**An antibody Fv on a basic strand-and-loop surface**

The binder covers a patch of strands and loops on a PepSY domain-containing protein from the TACK group of archaea. The patch is rich in positive charge, with an exposed aromatic ring near its middle. The binder is an antibody Fv, with heavy-chain (HC) and light-chain (LC) variable domains. Its structures and the effects of its mutations were all computed from models, and none has been tested at the bench.

Target sequence: MIEAAVSSWEDAKKLILRETERRLDGRVEDYWVDSIRLEQHKDGDIWIVRLKTILKKGFSKEGYLISAKIDSVSGEVKEFEAKPAR

Starting design, HC then LC: VH: QVQLVQSGGEVKKPGASVKVSCKASGYTSTDSFVSWVRQAPGQGLEWMGWIDVDDGYPKYAQKVQGRVSMTIDTHTSTANMELRSLRSDDTAVYYCAKGDYYDSSSPDDNNEFVWGQGTTVTVSS VL: DVVMTQSPLSLPVTLGQPASISCRSSQSLVLSDGNSALSWFQQRPGQSPRRLIYKASNRDSGVPDRFSGSGSGTDFTLKISRVEAEDVGVYYCMQLLHNSFTFGGGTKVEIK

Folding the sequences together gives this model.
Amino acid sequence: MIEAAVSSWEDAKKLILRETERRLDGRVEDYWVDSIRLEQHKDGDIWIVRLKTILKKGFSKEGYLISAKIDSVSGEVKEFEAKPAR
Amino acid sequence: QVQLVQSGGEVKKPGASVKVSCKASGYTSTDSFVSWVRQAPGQGLEWMGWIDVDDGYPKYAQKVQGRVSMTIDTHTSTANMELRSLRSDDTAVYYCAKGDYYDSSSPDDNNEFVWGQGTTVTVSS
Amino acid sequence: DVVMTQSPLSLPVTLGQPASISCRSSQSLVLSDGNSALSWFQQRPGQSPRRLIYKASNRDSGVPDRFSGSGSGTDFTLKISRVEAEDVGVYYCMQLLHNSFTFGGGTKVEIK
């Protein structure tokens, strides 16, 4: 039995929050989970993560809608999108 | 109506360290930062770094990375900046400035940005 | 790294005449709400800097209405509609978005 690198929705959430800080060069001050689900695939299940976030960037606080996909086996972030939240 | 009062000027020798304090009084916001900026004689403003007042997270300018430490003492509403291994080209007026974060989701413009009076640090043999 | 370029370096102005200062950022300063994260500061001789403008066009409290800011994205302008003697000093733009805060090189305004 092959163990998944990302085996829980909480681990998926933490991974995407860290990726958000790294990719947007900011610090997450607050967040809300819109959805986290595991989608089944033959080659390994995929986490689908959607969050709302508030980041501190430079002198600003900015909201972002985060959409991401994680390969559950490898832990690789397959897709990552951050859109400004209005 | 926030006022920032900085510690007094200092004369230092090369290789020494200096600590500049910046005390806030009046109304203060916890969703704010303290930035440190220096100005060499006859020169422009040079950013040194900033620190988040709430969580104490600092970010340093590349030029001073490794020589500078910034802290917040929430009990005394005082920000501190220490610059180590001083050189003659560190001679400058050192300013603290306190600003509120811009909140793009809020229409409130009670956004403050205030400067301290400056602290002259002279580094000479 | 963000580069902030101001022009002119020196700006002699006749009293009562307009003054205009340009600031250009090497990277966009647009926030998620469409505003630009750019501030203008005034430093009178021998004094600490003072913020005049934030978010490119908003006057800070107590700033005379002869000061106005404009522009968005990468190109910004500070205007003084009628220069007064008290306006002598150095003016700086500063970007407030990217991972390091950056001042422009400054523009010295003086009365000729």
């Amino acid at each position: 039995m092959i163990e998944a690198a990302v085996s829980s929705w909480e681990d998926a959430k933490k991974l995407i929050l860290r990726e958000t800080e790294r990719r947007l060069d900011g610090r997450v001050e607050d967040y809300w989970v819109d959805s986290i689900r595991l989608e089944q695939h033959k080659d390994g299940d995929i986490w689908i993560v959607r969050l709302k976030t508030i980041l501190k960037k430079g002198f600003s606080k900015e909201g972002y809608l985060i959409s991401a996909k994680i390969d559950s086996v490898s832990g690789e972030v397959k897709e990552f999108e951050a859109k400004p939240a209005r | 109506q926030v006022q920032l009062v900085q510690s007094g000027g200092e004369v230092k020798k090369p290789g020494a360290s200096v600590k500049v304090s910046c005390k806030a009084s009046g109304y203060t916001s916890t969703d704010s930062f303290v930035s440190w900026v220096r100005q060499a004689p006859g020169q422009g403003l040079e950013w040194m770094g900033w620190i988040d007042v709430d969580d104490g997270y600092p970010k340093y300018a590349q030029k001073v990375q490794g020589r500078v430490s910034m802290t917040i003492d929430t009990h005394t509403s005082t920000a501190n900046m220490e610059l180590r291994s001083l050189r003659s080209d560190d001679t400058a007026v050192y300013y603290c400035a306190k600003g509120d974060y811009y909140d793009s989701s809020s229409p409130d413009d009670n956004n403050e940005f205030v400067w301290g009076q400056g602290t002259t640090v002279t580094v000479s043999s | 790294d963000v580069v902030m370029t101001q022009s002119p370096l020196s700006l002699p102005v006749t009293l009562g005449q307009p003054a205009s200062i340009s600031c250009r950022s090497s990277q966009s300063l647009v926030l998620s709400d469409g505003n630009s994260a750019l501030s203008w500061f005034q430093q009178r001789p021998g004094q600490s800097p003072r913020r005049l403008i934030y978010k490119a066009s908003n006057r800070d409290s107590g700033v005379p209405d002869r000061f106005s800011g404009s522009g968005s994205g990468t190109d910004f302008t500070l205007k003084i509609s009628r220069v007064e003697a008290e306006d002598v000093g150095v003016y700086y733009c500063m970007q407030l978005l990217h991972n390091s805060f950056t001042f422009g090189g400054g523009t010295k305004v003086e009365i000729k």

Residues are numbered sequentially along each chain. On the target, Arg27, Lys56 and Lys61 supplied positive charge, Phe59 the ring, and Asp25 and Glu29 some negative charge. In the starting model, HC Asp31, Asp52, Asp55 and Asp103 formed salt bridges with the basic residues, although Asp31 also lay near the like-charged Glu29. HC Phe33 and Tyr101 packed against Phe59, and HC Tyr102 and LC Leu96 made backbone-to-backbone hydrogen bonds with it. LC Ser32 sat by Pro84 and Arg86, and LC Asn99 by Asp25. This design was the first running best.

The first design carried LC L31T/L96Y/N99H, two mutations in CDR-L3 and one in CDR-L1. Its predicted binding was about the same as that of the starting design, which stayed the running best. Thr31 packed on target Glu62, where Leu31 had made only slight contact. Tyr96 kept both the packing and the backbone hydrogen bonds at Phe59, and His99 added a hydrogen bond to Asp25. The preserved contacts at Phe59 may be why so little changed.

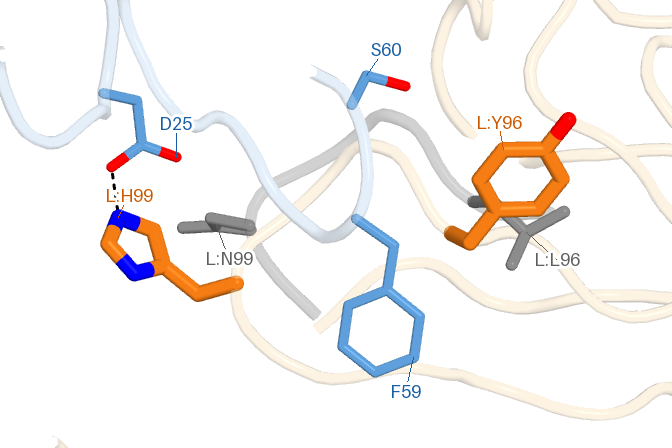
Close-up of LC L96Y and N99H, with the old side chains in gray, the new ones in orange and target residues Asp25, Phe59 and Ser60 in blue. These views use one predicted model apiece and draw its polar contacts as dashes; some don't hold up in repeat predictions, and the text doesn't count them.

The second design combined HC D31L/F33H with LC L31F. It was predicted to weaken binding, and the running best was kept. HC Asp31 had formed salt bridges with Lys56 and Lys61, and HC Phe33 had packed on Phe59. The model gave no trustworthy placement for the new side chains. A plausible inference is that Leu31, being uncharged, could not replace the aspartate's pairing with the lysines, but the three mutations were not separated.

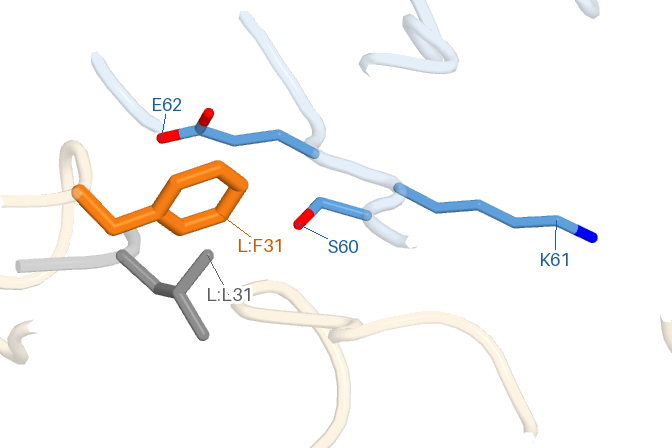
Close-up of LC L31F, with target residues Ser60, Lys61 and Glu62.

The third design paired HC D52Y with LC L97S. Affinity was expected to be reduced, so the running best did not change. HC Asp52, in CDR-H2, had bridged Arg27 and Lys56, whereas LC Leu97 had only grazed Lys57, Gly58 and Glu62. The new pose was again too uncertain to read. Tyrosine has no negative charge to offer two basic residues, which probably counted against it.

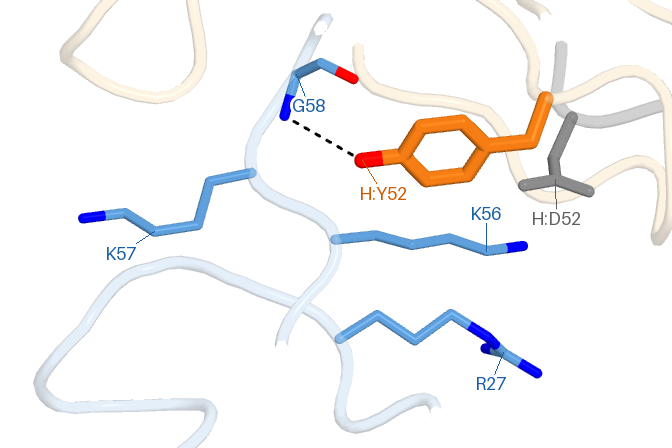
Close-up of HC D52Y, with target residues Arg27, Lys56, Lys57 and Gly58.

The fourth design carried LC S32T/L96G. The modelled interaction got stronger, and this design became the running best. Ser32 had packed on Pro84, with a backbone hydrogen bond to Arg86. Thr32 instead packed on Glu62, Tyr64 and Pro84 and hydrogen-bonded to Glu62 through both backbone and side chain. Gly96 gave up its packing on Phe59 but kept the backbone hydrogen bonds there. The wider contact of Thr32 is a likely contributor, though the pair was not tested apart.

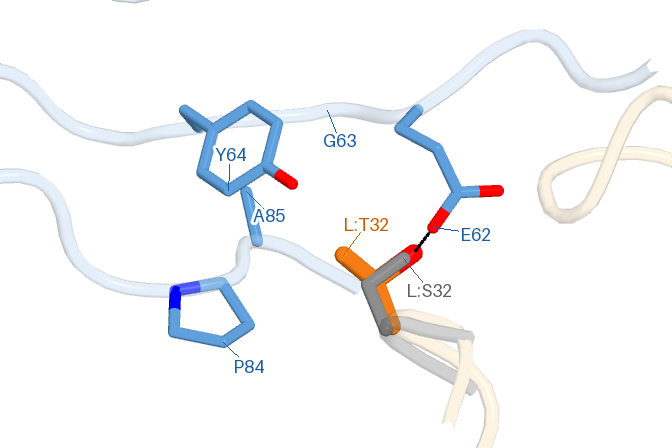
Close-up of LC S32T, with target residues Glu62, Gly63, Tyr64, Pro84 and Ala85.

The fifth design placed HC Y102L and LC T32Q/G96Y on that background. Binding was predicted to weaken, and the mutations were dropped. The residues replaced had supplied backbone hydrogen bonds to Phe59 and Lys61 from HC Tyr102, the Thr32 contacts with Glu62, Tyr64 and Pro84, and the Gly96 backbone hydrogen bonds with Phe59. Because the new arrangement was not modelled reliably, the contacts cannot say which substitution did the harm.

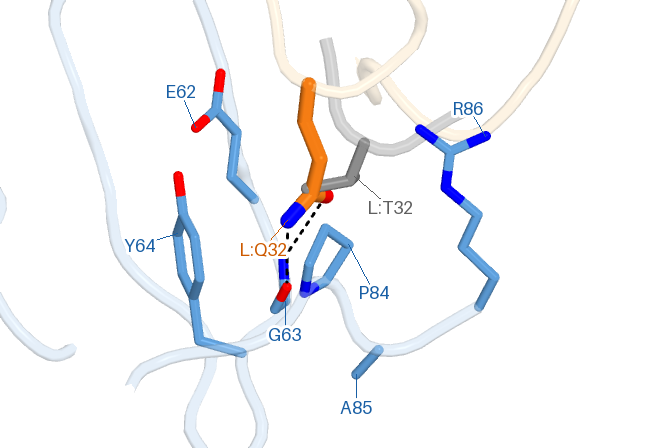
Close-up of LC T32Q, with target residues Glu62, Gly63, Tyr64, Pro84, Ala85 and Arg86.

The sixth design carried HC D103E/F113L and LC F101I. Its predicted affinity was essentially unchanged, so the running best stood. Glu103 still packed on Lys61, as Asp103 had. Leu113 lost the packing of Phe113 on Phe59, while Ile101 kept contact with Phe59 but not with Gly58. HC Ser104 gained a hydrogen bond to Glu62. Keeping the negative charge at HC 103 may have helped to hold binding level.

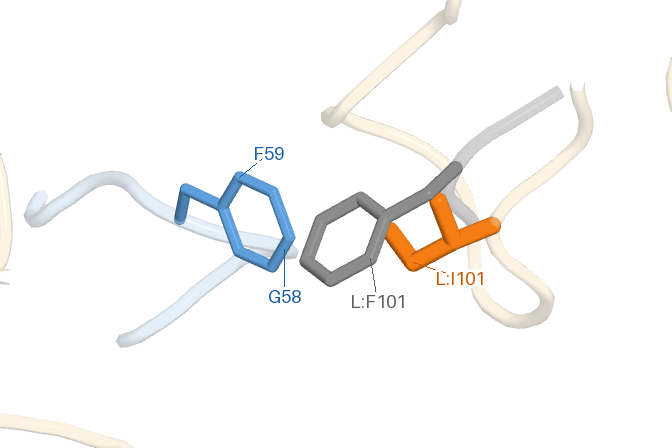
Close-up of LC F101I, with target residues Gly58 and Phe59.

The seventh design combined HC Y102L with LC L97K/F101E. It was predicted to strengthen binding by a large margin and became the running best. Leu102 kept the backbone hydrogen bonds with Phe59 and Lys61 and also packed on Ser60. Lys97 made only light contact with Lys57, Gly58, Ser60 and Glu62, and Glu101 lost the packing of Phe101 on Gly58 and Phe59. Elsewhere, HC Trp50 now packed on Phe59, and LC Gly96 gained a backbone hydrogen bond to Ser60. Thr32 exchanged its side-chain hydrogen bond to Glu62 for one to the backbone of Gly63. These gains may have outweighed the losses, but no single mutation can be credited.

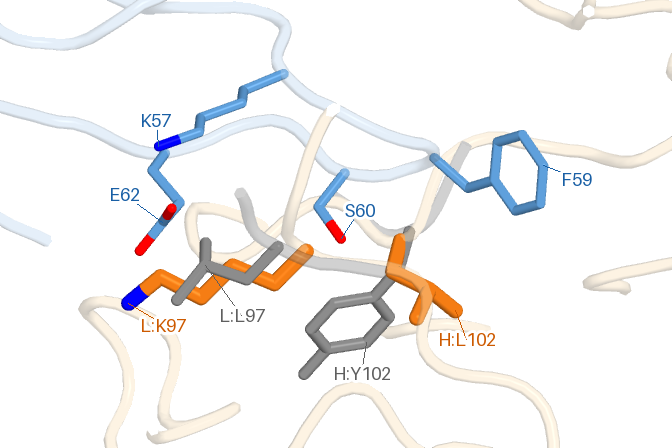
Close-up of HC Y102L and LC L97K, with target residues Lys57, Phe59, Ser60 and Glu62.

The eighth design carried HC F33L/D103G and LC A37G. The modelled interaction got weaker, and the running best was retained. Leu33 still packed on Phe59, but Gly103 only brushed Lys61, and LC Gly37 lost a slight contact with Ser60. HC Phe113 gained packing on Phe59, while the Asp31 salt bridge with Lys56 and the packing of Trp50 and Leu102 disappeared. Loss of the negative charge at HC 103, beside a lysine, is one reasonable explanation.

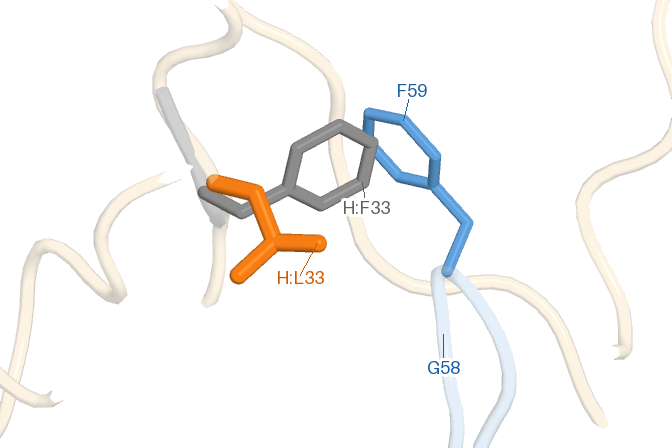
Close-up of HC F33L, with target residues Gly58 and Phe59.

The ninth design joined HC D100E/S104P, both in CDR-H3. No real change in affinity was expected, and the mutations were not carried forward. Glu100 kept the charge and the faint contact with Phe59 that Asp100 had shown. Pro104 lost the hydrogen bonds that Ser104 had made with the backbone of Lys61, leaving only a light touch. The contacts do not explain why that loss cost so little.

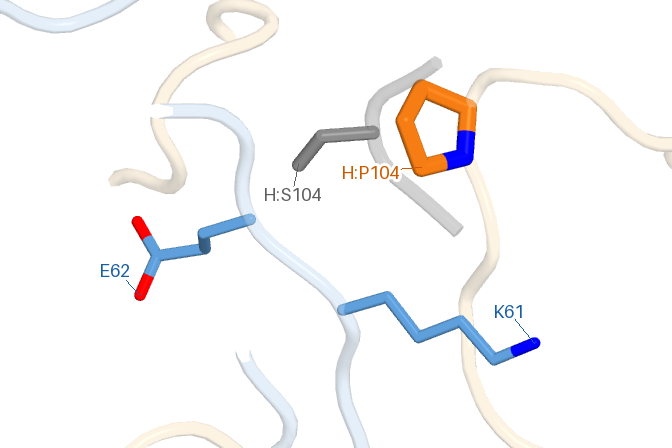
Close-up of HC S104P, with target residues Lys61 and Glu62.

The tenth design carried HC Y101D/L102Y, the second mutation restoring the starting residue. Binding was predicted to weaken greatly, and the running best was kept. Tyr101 had packed across Lys56, Phe59, Ser60 and Lys61; Asp101 had only backbone hydrogen bonds with Phe59. Tyr102 still packed on Ser60 but kept backbone hydrogen bonds with Lys61 alone. The lost aromatic surface of Tyr101 probably mattered, although the two changes came together.

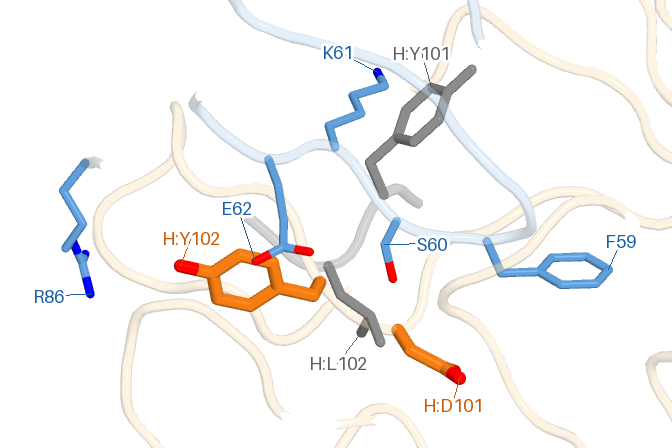
Close-up of HC Y101D and L102Y, with the old binder laid onto the new pose and target residues Phe59, Ser60, Lys61, Glu62 and Arg86.

The eleventh design paired HC S35F with LC G96Q. Affinity was expected to fall, and neither mutation was adopted. On paper the contacts grew: Phe35 packed on Phe59, which Ser35 had barely reached, and Gln96 added packing there while keeping the backbone hydrogen bonds with Phe59 and Ser60. The contacts therefore do not account for the loss. Crowding by two larger side chains is possible but not shown.

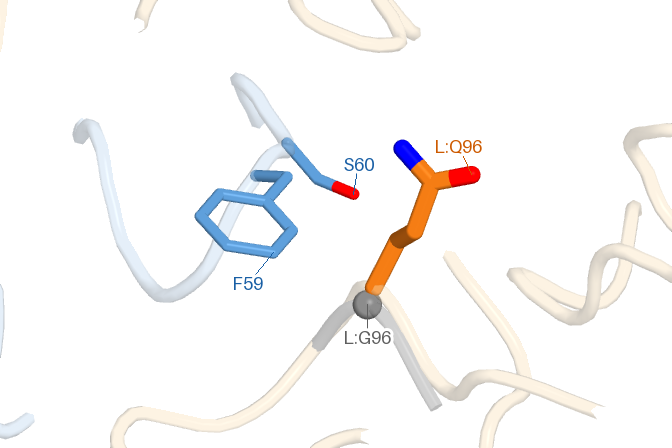
Close-up of LC G96Q, with target residues Phe59 and Ser60.

The twelfth design brought together HC D103K and LC L31Y/D33Y. The modelled interaction became much weaker, and the running best stayed in place. Lys103 made only slight contact with Lys61, where Asp103 had packed. Tyr31 kept its packing on Ser60 and Glu62, while Tyr33 packed on Pro84 and Arg86 and hydrogen-bonded to the backbone of Ala85. LC Glu101 gained packing on Phe59, but HC Asp31 lost its salt bridge with Lys56, and LC Thr32 lost its hydrogen bonds to Glu62 and Gly63. Repulsion between Lys103 and Lys61 is a likely part of the cause.

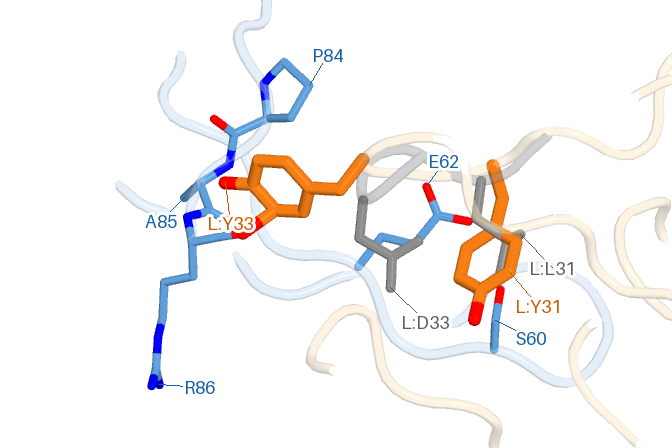
Close-up of LC L31Y and D33Y, with the old binder laid onto the new pose and target residues Ser60, Glu62, Pro84, Ala85 and Arg86.

The thirteenth design combined HC S104P with LC S36N. It was predicted to strengthen binding and became the running best. Pro104 replaced the hydrogen bonds of Ser104 with packing on Lys61. At LC 36, neither serine nor asparagine held a lasting contact with the target. The same proline had made no difference beside D100E, so the contacts do not settle where this gain came from.

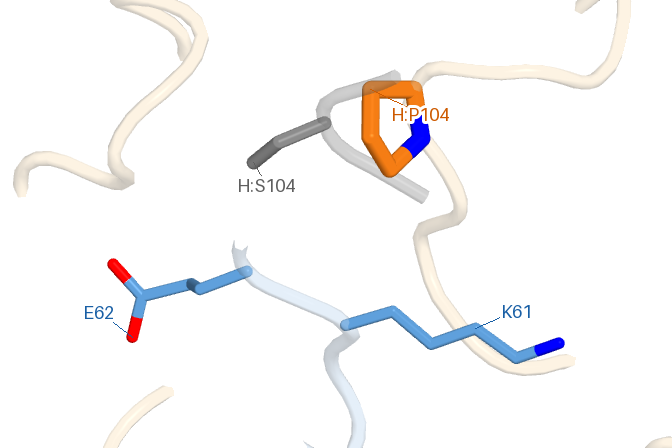
Close-up of HC S104P, with target residues Lys61 and Glu62.

The fourteenth design carried HC F33A and LC K97G. A large drop in affinity was expected, and the running best was unchanged. Ala33 still touched Phe59, but with a much smaller side chain than phenylalanine. Gly97 kept only a faint contact with Glu62. The HC Asp31 salt bridge with Lys56, the Pro104 packing on Lys61 and the LC Met94 packing on Phe59 were also lost. Reduced apolar surface around Phe59 may explain part of the drop.

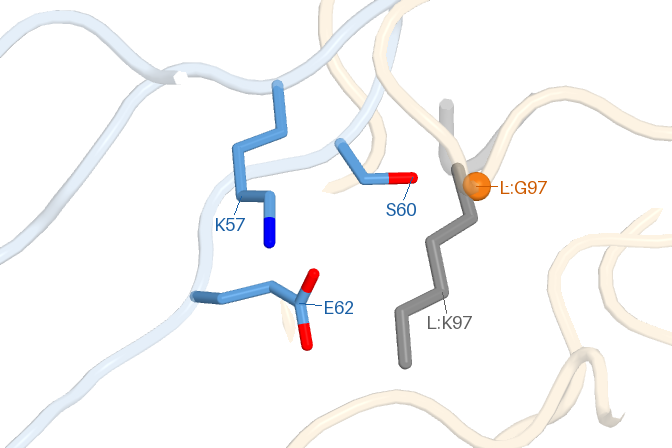
Close-up of LC K97G, with target residues Lys57, Ser60 and Glu62.

The fifteenth design joined HC F33N/D52A. It was predicted to weaken binding and was set aside. Asn33 packed on Phe59 and hydrogen-bonded to the backbone of Gly58, but Ala52 lost the salt bridges with Arg27 and Lys56. HC Asp54 newly paired with Lys56, though close to the like-charged Glu29, and HC Lys59 paired with Asp25. HC Asp31 lost its bridge to Lys56, and LC Thr102 its packing on Phe59. The new charge pairs apparently did not make up for the missing acid at HC 52.

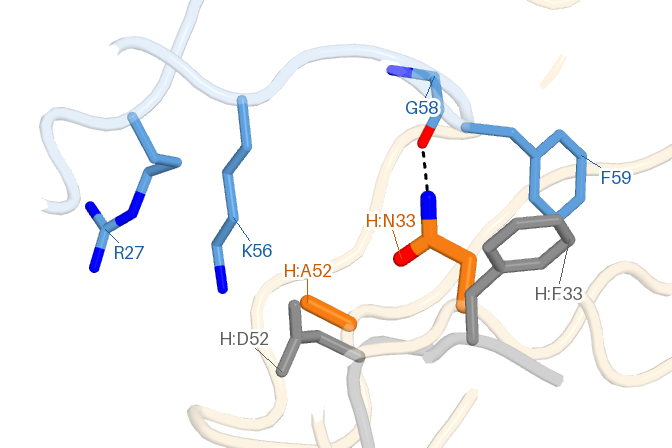
Close-up of HC F33N and D52A, with target residues Arg27, Lys56, Gly58 and Phe59.

The sixteenth design carried LC L31M/N99K. Binding was predicted to weaken greatly, and the running best held. Met31 packed on Glu62 but no longer on Ser60. Asn99 had hydrogen-bonded to the backbone of Asp25 and Gly58; Lys99 exchanged those bonds for a salt bridge with Asp25. It may be that the new charge pair did not repay the lost hydrogen bonds, though Met31 could also have contributed.

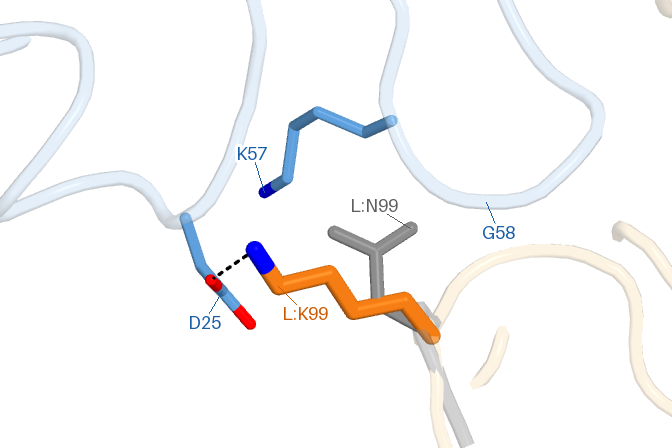
Close-up of LC N99K, with target residues Asp25, Lys57 and Gly58.

The seventeenth design combined HC D52E/Y57H. Its predicted affinity was about level with that of the running best, which was not replaced. Glu52 kept both salt bridges, to Arg27 and Lys56. His57 still packed on Arg27 and added a hydrogen bond to it. HC Lys59 also paired with Asp25, and LC Asn99 packed on that residue. Retaining the acid at HC 52 fits the steady result.

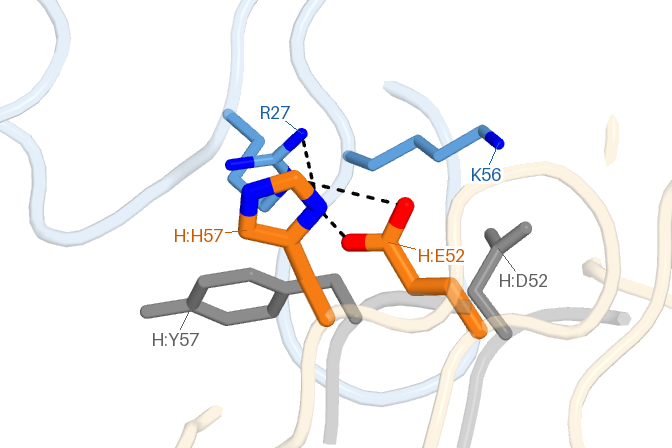
Close-up of HC D52E and Y57H, with target residues Arg27 and Lys56.

The overall best was therefore the thirteenth design, which carried HC Y102L/S104P and LC S32T/S36N/L96G/L97K/F101E relative to the start. It was predicted to bind far more strongly than the starting design.

Final design, HC then LC: VH: QVQLVQSGGEVKKPGASVKVSCKASGYTSTDSFVSWVRQAPGQGLEWMGWIDVDDGYPKYAQKVQGRVSMTIDTHTSTANMELRSLRSDDTAVYYCAKGDYLDPSSPDDNNEFVWGQGTTVTVSS VL: DVVMTQSPLSLPVTLGQPASISCRSSQSLVLTDGNNALSWFQQRPGQSPRRLIYKASNRDSGVPDRFSGSGSGTDFTLKISRVEAEDVGVYYCMQGKHNSETFGGGTKVEIK

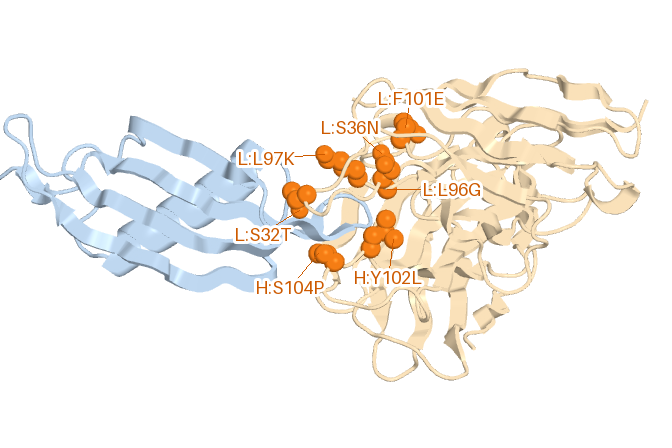
The whole final complex, with the target in pale blue, the binder in pale orange and the side chains that differ from the start as orange spheres.

For this target, the predictions favor acidic HC side chains facing the basic residues. At HC 52, aspartate or glutamate can bridge Arg27 and Lys56, while designs with tyrosine or alanine there fared worse. At HC 103, beside Lys61, either acid was tolerated, but designs with glycine or lysine lost ground. HC Asp31 and Asp55 also form salt bridges in the final model; Asp31 was replaced only once, in a weaker combination, and Asp55 never.

Around Phe59, the predictions favor keeping phenylalanine at HC 33 and tyrosine at HC 101. Histidine, leucine, alanine and asparagine at HC 33 all appeared in weaker designs, though always with other mutations. Leucine at HC 102 and proline at HC 104 belong to the best design, but each fared differently with different partners.

On the light chain, the favored choices are threonine at 32, beside Glu62 and Pro84, and glycine at 96, where backbone hydrogen bonds reach Phe59 and Ser60. Once glycine was in place, designs with tyrosine or glutamine there were weaker. Asparagine suits position 99 near Asp25; histidine was tolerated in the starting background, whereas the design with lysine fell sharply. Leucine is the safer choice at 31, since only threonine, also tried in that background, held level. Lysine at 97 and glutamate at 101 came with the largest gain, but their separate effects remain unknown.

Above all, the predictions advise against removing the acids that face Arg27, Lys56 and Lys61, placing a positive charge beside Lys61, or trimming the aromatic surface around Phe59. They also caution that a new contact, even a salt bridge, does not guarantee stronger predicted binding.